# Substitutions in a Nanobody Against an Asteraceae Pollen Allergen

The target is a pollen allergen of the Ole e 1 family from Asteraceae, a family named after the major allergen of olive pollen. The sequence shown may be a single domain of it.

Target sequence: MANYAAFMTLSLFTIILMSIADPVASRGNNAGSAGSSSSGEAFVVQGKVYCDPCRIQFPTKISYPIPNAKVVLVCRAREQSGESYNVEGTSDASGMYSITATGDHEEEICDVHVTESPDSKCPEVMDDERSARVSLTDKNGVRGNIRPANPIGFMVKEVDPRCKEILAEIGIIGL

The binder is a 113-residue nanobody, numbered sequentially along the chain.

Starting binder: QVQLVESGGGLVQPGRSLRLSCAASGYILGTEQVAWYRQAPGKQRELVASIFTPSRIIYADSVKGRFTISRDNGKNTVYLQMNSLKPEDTAVYYCNVILDDYWGQGTQVTVSS

In silico complex, binder last:
Amino acid sequence: MANYAAFMTLSLFTIILMSIADPVASRGNNAGSAGSSSSGEAFVVQGKVYCDPCRIQFPTKISYPIPNAKVVLVCRAREQSGESYNVEGTSDASGMYSITATGDHEEEICDVHVTESPDSKCPEVMDDERSARVSLTDKNGVRGNIRPANPIGFMVKEVDPRCKEILAEIGIIGL
Amino acid sequence: QVQLVESGGGLVQPGRSLRLSCAASGYILGTEQVAWYRQAPGKQRELVASIFTPSRIIYADSVKGRFTISRDNGKNTVYLQMNSLKPEDTAVYYCNVILDDYWGQGTQVTVSS
């Protein structure tokens, strides 16, 4: 059975593929709703911050949400370096954050990052910088203004002793 | 308010197929890790499959090659396609959101001749 670590690059590619969704809705019924298309440039990015006691960057049954974690949504233009659009958020008691992003970011790459762990027992930032990529446009075929992002967060320094059995049960060996 | 509803279970003959659905209401599954578990009478609940992303999917050895987990975020639903069913697949199947520990009520799958 292959290691989960061998697949982390594939998850980035999958997210990127979803982000290039066809702008099929270009002819949508804008005439029938006076504010919907223009007001649809406000998006709510939602996701979870968690601790990975198994250091596989993948939730397991012993993973847990981390409250009070600082997160940052960063959008940058693909074609030019320069200023970025940054919006900060904080995870709540359930580890959930919600970041409101304004404007159309169709031509930008947007990612959510964590910075510093508020949990001293789970201090190490996960190393997959592109794991929480989102598409912030109403021209990608996704209806509504909610944009869920992949869970992100932190790892413990020393793998929890329970992980050996947990990972064996799900077919992951070699951690 | 948060509900996970499994459906698609039933009685089938060995070798046939079923597709289970886990639909969420009051909660956006989005990119959350969602798992299917099953519990046969007198046995412990066991992982069947889980999906984090399309490229990060786990299957139990006993179902690998026969079952497929997938996600349709447009319908806020996760599916379990179960092919080549065997009597030992008989169980109640549960949908679970790992990080928030939400569970559905389960759907019965019975495979018998």

In the starting model, the nanobody sat where several target segments meet: a strand carrying K48 and Y50, the loop around F58 and P59, a second loop running from A149 to P151, and a helix presenting I170. Much of this surface is greasy or aromatic, with a positive charge at K48. Binder residues F52, I58 and L99 supplied most of the nonpolar contact, while D100 formed a salt bridge with target K48. T31 and Q33 hydrogen-bonded through their side chains to the target backbone, at A149 and P59. R56 paired with target D128.

Every structure and every outcome here was computed by scoring modelled interfaces; nothing was measured. Each variant was compared with the best design so far.

## F52S

Against the target, the F52S variant was predicted to perform worse than the best design so far, which stayed unchanged. F52, in CDR2, had lain against target residues F58, P59, N150 and P151. With serine there, the model no longer settled on a reliable placement. Serine is small and polar, so it probably could not replace the broad nonpolar surface that phenylalanine had offered.

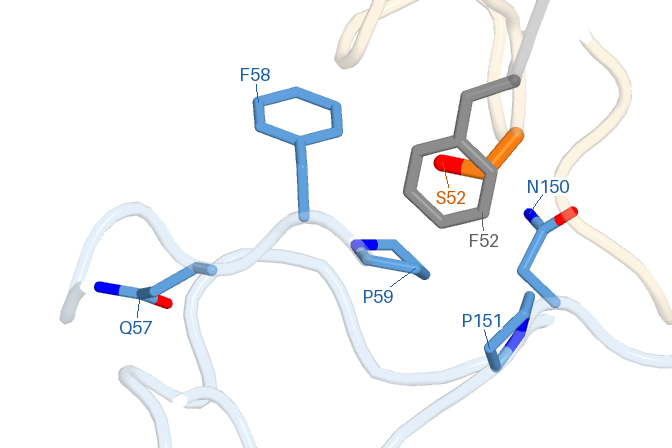
F52S in close-up, with the old side chain in gray, the new one in orange, and target residues including F58, P59 and P151 in blue. Only one of the repeated predictions is pictured each time, with dashes for its possible hydrogen bonds; the text follows the consensus of the predictions, so the two can differ.

## L99T

The L99T variant's predicted affinity for the target decreased, and the substitution was dropped. L99, in CDR3, had nestled among target residues Y50, P59, S63 and P151. Threonine left the binder without a dependable modelled position. It is shorter and more polar than leucine, which likely suits this mostly nonpolar pocket less well.

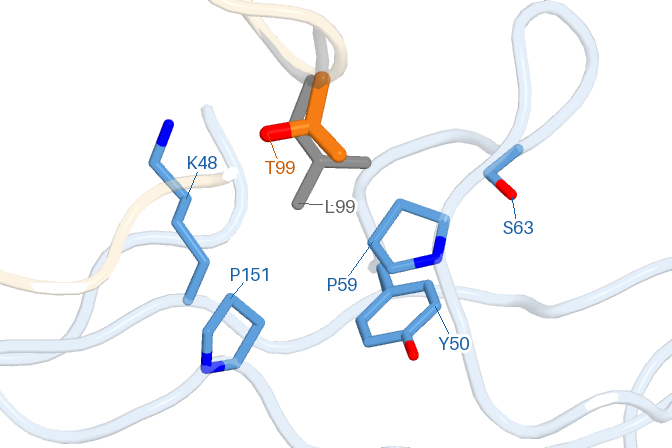
L99T laid onto the earlier design's pose, near target residues K48, Y50, P59, S63 and P151.

## P54L + L99V

The binder was altered by P54L + L99V, and its grip on the target was predicted to loosen, so neither substitution was kept. P54, in CDR2, had touched target T14, and L99 had filled the same pocket as before. Neither new residue could be placed with confidence. Valine is nonpolar but shorter than leucine, so lost reach at position 99 is a plausible cause. The two changes came together, however, and their effects cannot be separated.

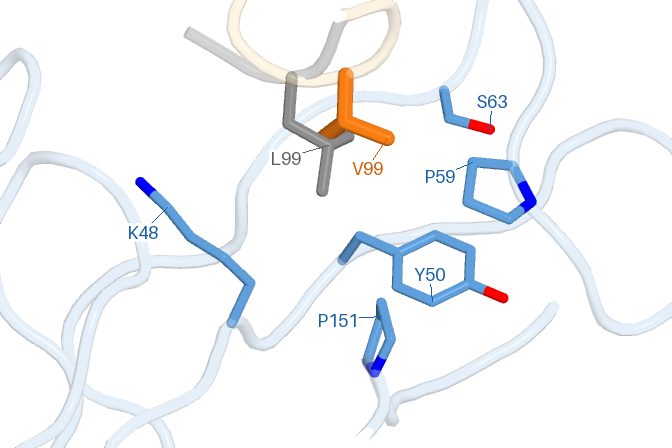
The L99V substitution beside target residues K48, Y50, P59, S63 and P151.

## I57L

I57L was predicted to render the binder neither more nor less potent at binding the target, and I57 was retained. This CDR2 residue had no lasting contact with the target, and leucine made none either, although the modelled pose moved somewhat. Swapping one nonpolar side chain for another of equal size, away from the interface, would be expected to matter little.

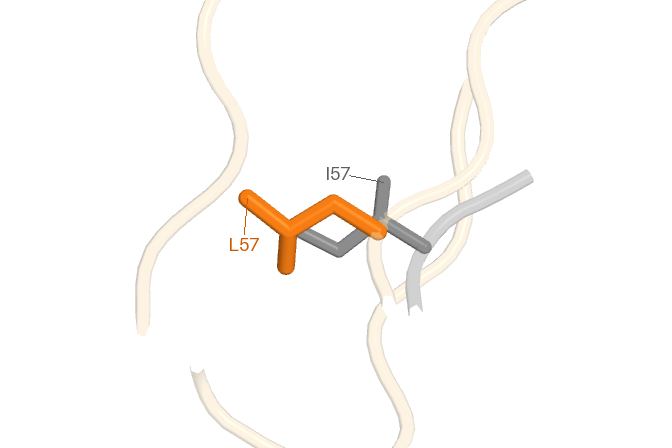
I57L in close-up, with no target residue close enough to be drawn.

## I28N

With I28N, the binder was predicted to bind the target just like the best design so far, and it was not carried forward. I28, in CDR1, had no consistent partner on the target. Asparagine made only marginal contact with target Q46 and I146 as the pose shifted. Such slight contact probably explains why a change from nonpolar to polar had so little effect.

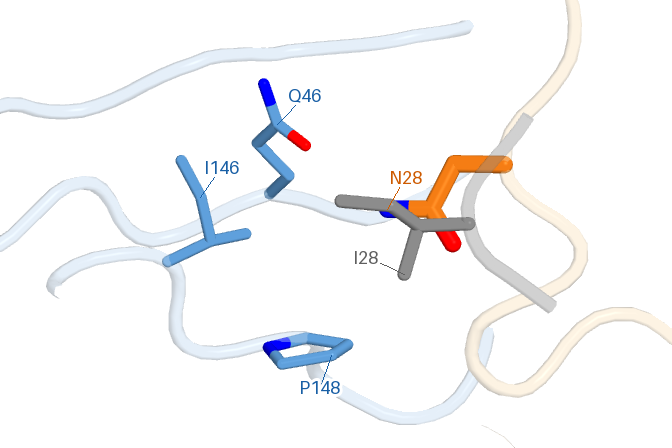
I28N near target residues Q46, I146 and P148.

## T31L + Q33L

Against the target, the T31L + Q33L variant was predicted to perform worse than the best design so far, so T31 and Q33 remained. Both sit in CDR1. T31 had touched A149 and hydrogen-bonded to its backbone; Q33 had rested on F58 and P59 while hydrogen-bonding to the backbone of P59. Leucine's side chain cannot form hydrogen bonds, so both of these were necessarily lost, and no trustworthy pose emerged. That loss may account for the result, but the pair does not show which position mattered more.

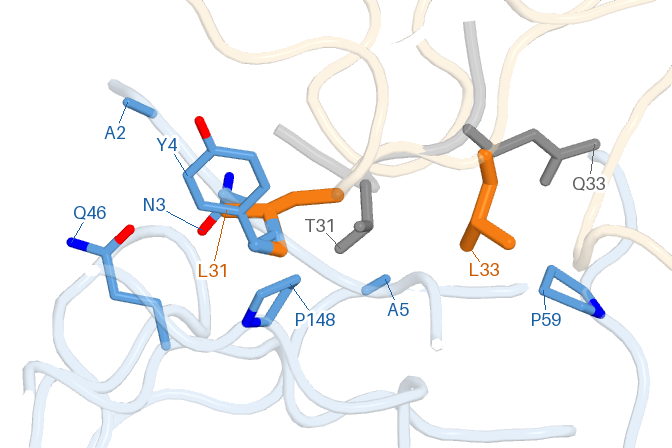
T31L and Q33L, with nearby target residues including Q46, P59 and P148.

## T31I + F52Y

The T31I + F52Y variant's predicted affinity for the target increased, and both substitutions were carried forward. I31 gave up threonine's hydrogen bond at A149 but lay across target residues Q46, G47, K48, M96 and P148. Y52 kept the contacts with F58 and P59, though not those its predecessor had made with N150 and P151. As the pose shifted, T53 reached N150, while Q33 gained P151 and lost F58. Isoleucine's larger nonpolar surface probably helped, but the share owed to each substitution is unknown.

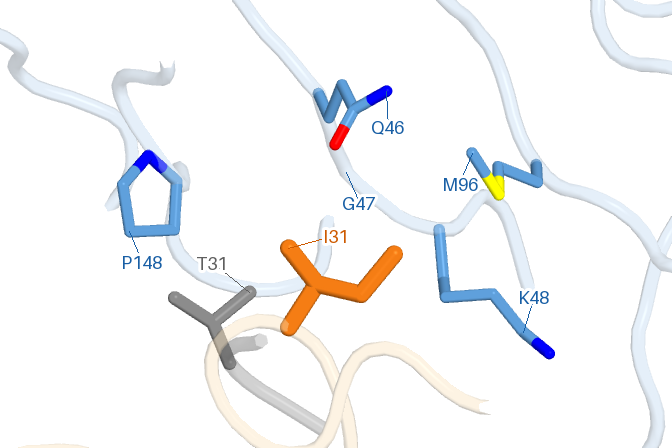
T31I, with the old binder laid onto the new pose, beside target residues Q46, G47, K48, M96 and P148.

## Q33A

The binder was altered by Q33A, and its grip on the target was predicted to tighten by a large margin. This variant became the best design so far. Q33 had touched P59 and P151; A33 kept only P59. Elsewhere, S50 met target F58, and Y52 both contacted and hydrogen-bonded to target Y50, while I31 moved off K48. Alanine's smaller size may have let the binder settle closer around this spot, a gain that outweighed the lost contact.

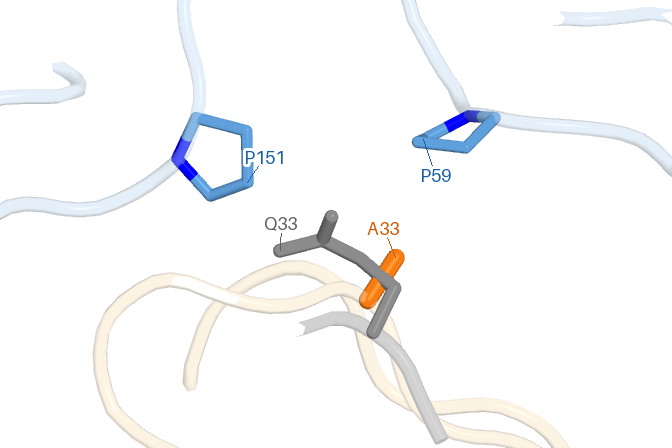
Q33A in close-up with target residues P59 and P151.

## Y52L

Y52L was predicted to render the binder neither more nor less potent at binding the target, so Y52 stayed. Tyrosine had contacted Y50, Q57, F58, P59 and P151, with hydrogen bonds to Y50 and to the backbone of P151. Leucine held only F58. Other contacts changed in both directions: I28 reached M96, I31 regained K48 and P54 met N150, but S50, T53 and R56 each lost a partner. These gains may have offset the losses, since leucine still offers a sizeable nonpolar side chain.

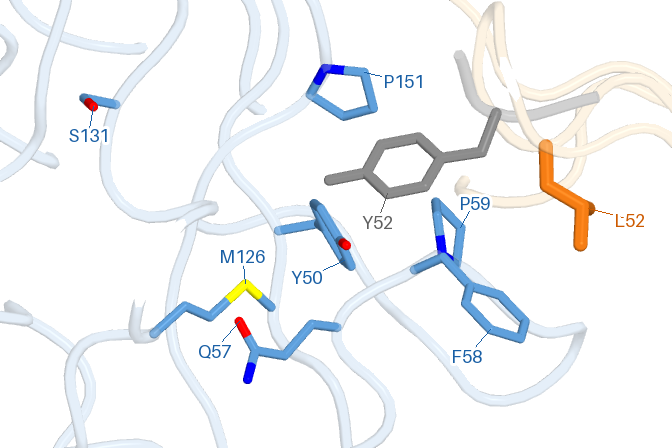
Y52L among target residues including Y50, F58, P59 and P151.

## I58V + D100Y

With I58V + D100Y, the binder was predicted to bind the target far more loosely, and both substitutions were rejected. I58, in CDR2, had packed against F58, I170 and L175; the shorter valine only grazed F58, I170 and I172. In CDR3, D100 had formed a salt bridge with K48. Y100 replaced it with a hydrogen bond and contact to K48, plus contact with P65 and a hydrogen bond to the backbone of S94. Losing a negative charge opposite lysine is a likely cost, but thinner packing at position 58 may have contributed.

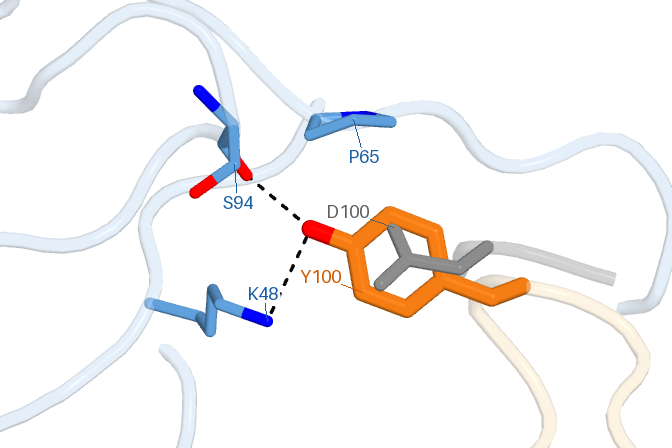
D100Y beside target residues K48, P65 and S94.

## G30F + I31M

Against the target, the G30F + I31M variant was predicted to perform far worse than the best design so far, which kept G30 and I31. G30 had made only fleeting contact with the target, whereas F30 packed on I146 and P148. M31 retained all of isoleucine's partners: Q46, G47, M96 and P148. The local contacts therefore do not explain the drop. The pose did shift, and Y52 lost its contact and hydrogen bond with Y50, perhaps because the bulk added at position 30 displaced the binder.

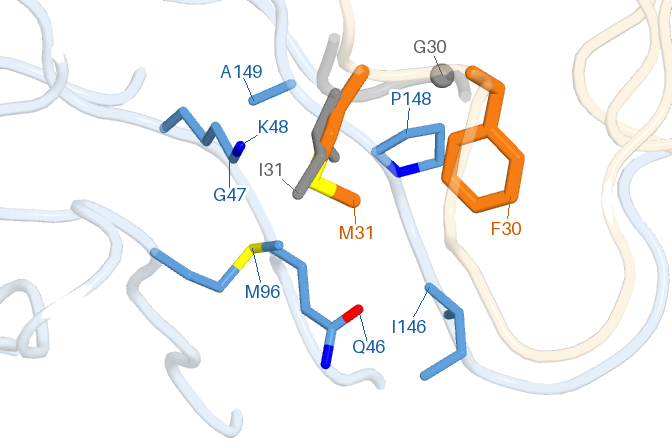
G30F and I31M near target residues including Q46, G47, M96, I146 and P148.

## R56W + L99V

The R56W + L99V variant's predicted affinity for the target decreased greatly, and neither substitution was adopted. R56 had touched F58 and formed a salt bridge with D128; W56 contacted Q57 and F58 instead. V99 still met Y50, S63 and Y64 and added P59 and P65, but lost K48. E32 also lost K48, and Y52 lost Y50. Tryptophan carries no charge to pair with D128, which may have hurt, though the shorter side chain at position 99 could be equally responsible.

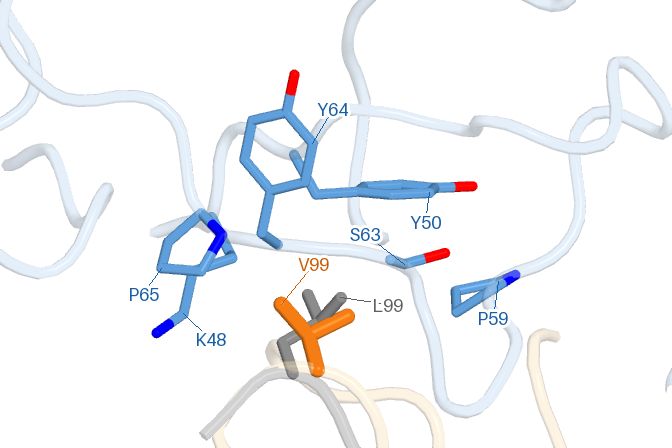
The L99V substitution among target residues including K48, Y50, P59, S63 and Y64.

## Y52F + I58Y

The binder was altered by Y52F + I58Y, and its grip on the target was predicted to loosen, leaving the best design so far in place. F52 kept Y50, F58, P59 and P151 but lacked the hydroxyl needed for tyrosine's hydrogen bonds. Y58 held F58 and exchanged I170 and L175 for I172. Because Y52L had also lost those hydrogen bonds without a predicted penalty, the larger, more polar side chain at position 58 is the likelier problem, though this was not isolated.

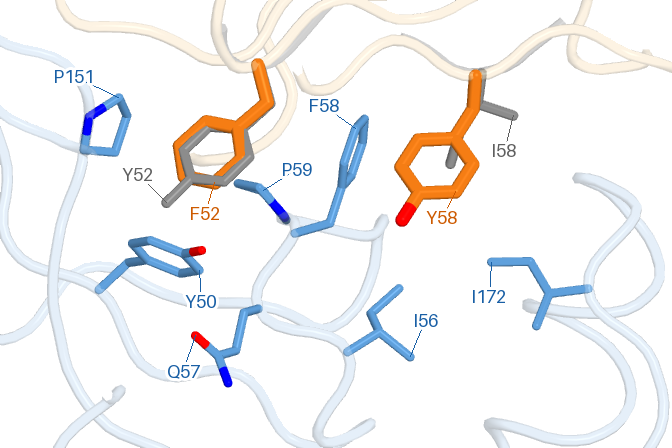
Y52F and I58Y with target residues including Y50, F58, P59, P151 and I172.

## L99W

L99W was predicted to render the binder far less potent at binding the target, and L99 was kept. Tryptophan still contacted K48, Y50 and S63, trading Y64 for P59. Around it, I31 lost Q46, R56 lost D128 and I98 lost P59. The substitution stood alone, so the drop belongs to it; tryptophan's bulk probably pushed the binder out of its favored position.

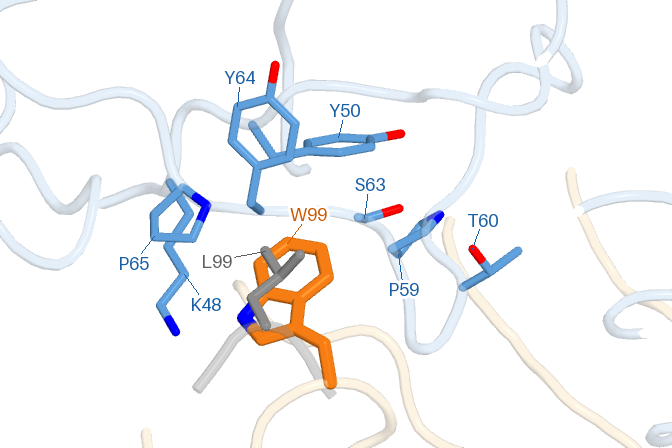
L99W among target residues including K48, Y50, P59, S63 and Y64.

## I31M + A33Y

With I31M + A33Y, the binder was predicted to bind the target far more loosely, and the best design so far again stood. I31 had covered Q46, G47, M96 and P148, and A33 had rested on P59. Neither replacement could be positioned reliably. Tyrosine is much larger than alanine and may simply not fit at position 33, but methionine changed at the same time.

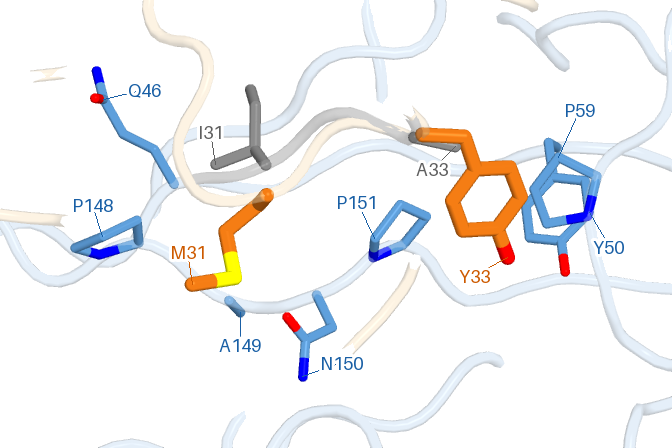
I31M and A33Y laid onto the earlier design's pose, near target residues including Q46, P59, P148 and P151.

## T53A + I98T

Against the target, the T53A + I98T variant was predicted to perform better than the best design so far, and both substitutions were carried forward. A53 kept threonine's contact with N150, and T98 kept isoleucine's contacts with P59 and T60. Y52 gained a hydrogen bond to the backbone of Q57 but lost its interactions with Y50 and its hydrogen bond to the backbone of P151. The contacts do not clearly explain the gain, nor do they show which substitution produced it.

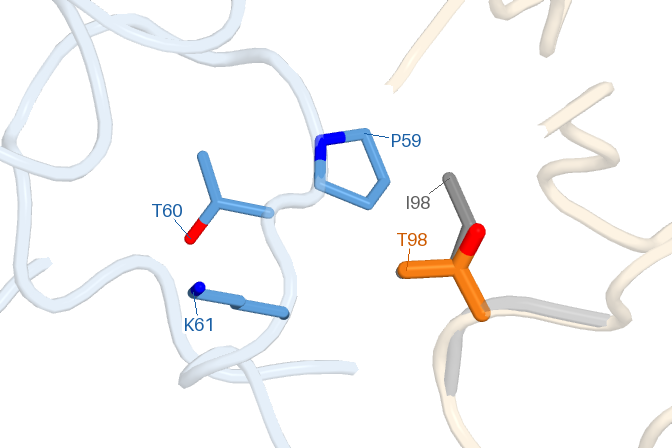
I98T, with the old binder laid onto the new pose, beside target residues P59, T60 and K61.

## The final design

The overall best design carried T31I, Q33A, F52Y, T53A and I98T, and was predicted to bind far better than the starting binder.

Final binder: QVQLVESGGGLVQPGRSLRLSCAASGYILGIEAVAWYRQAPGKQRELVASIYAPSRIIYADSVKGRFTISRDNGKNTVYLQMNSLKPEDTAVYYCNVTLDDYWGQGTQVTVSS

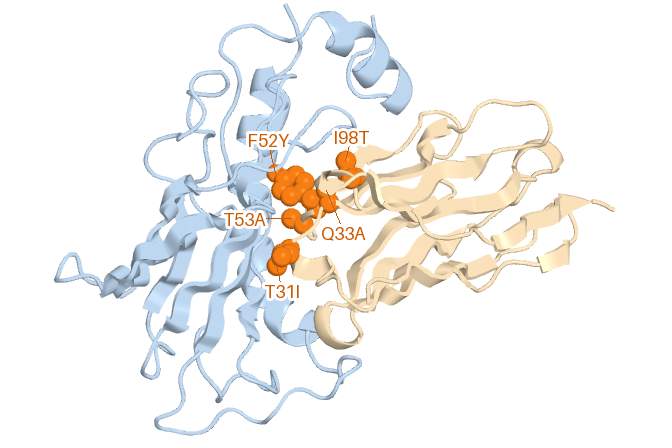
The whole final complex, with the target in pale blue, the binder in pale orange, and side chains that differ from the start as orange spheres.

## What this target wants from a binder

The predictions favor a mostly nonpolar binding surface with a well-placed negative charge. Position 99 carries the clearest preference: leucine suits the pocket around target K48, Y50, S63 and Y64. Threonine and tryptophan each did worse alone, and valine was present in two losing pairs. Position 33 favors a small residue against P59, with alanine the best seen.

At position 52, a sizeable nonpolar or aromatic side chain should cover F58; serine failed, while leucine matched tyrosine. Position 31 appears to favor isoleucine against Q46, G47, M96 and P148, although it was only tested alongside other changes. Isoleucine at 58 and aspartate at 100, facing K48, also look worth keeping, with the same caution. Positions 28 and 57 tolerated the single changes tried.

The predictions advise against bulk at position 33, and against shortening or greatly enlarging the side chain at 99. They also give reason to be wary of removing the charge at 100 or adding bulk at 30, though neither was tested alone.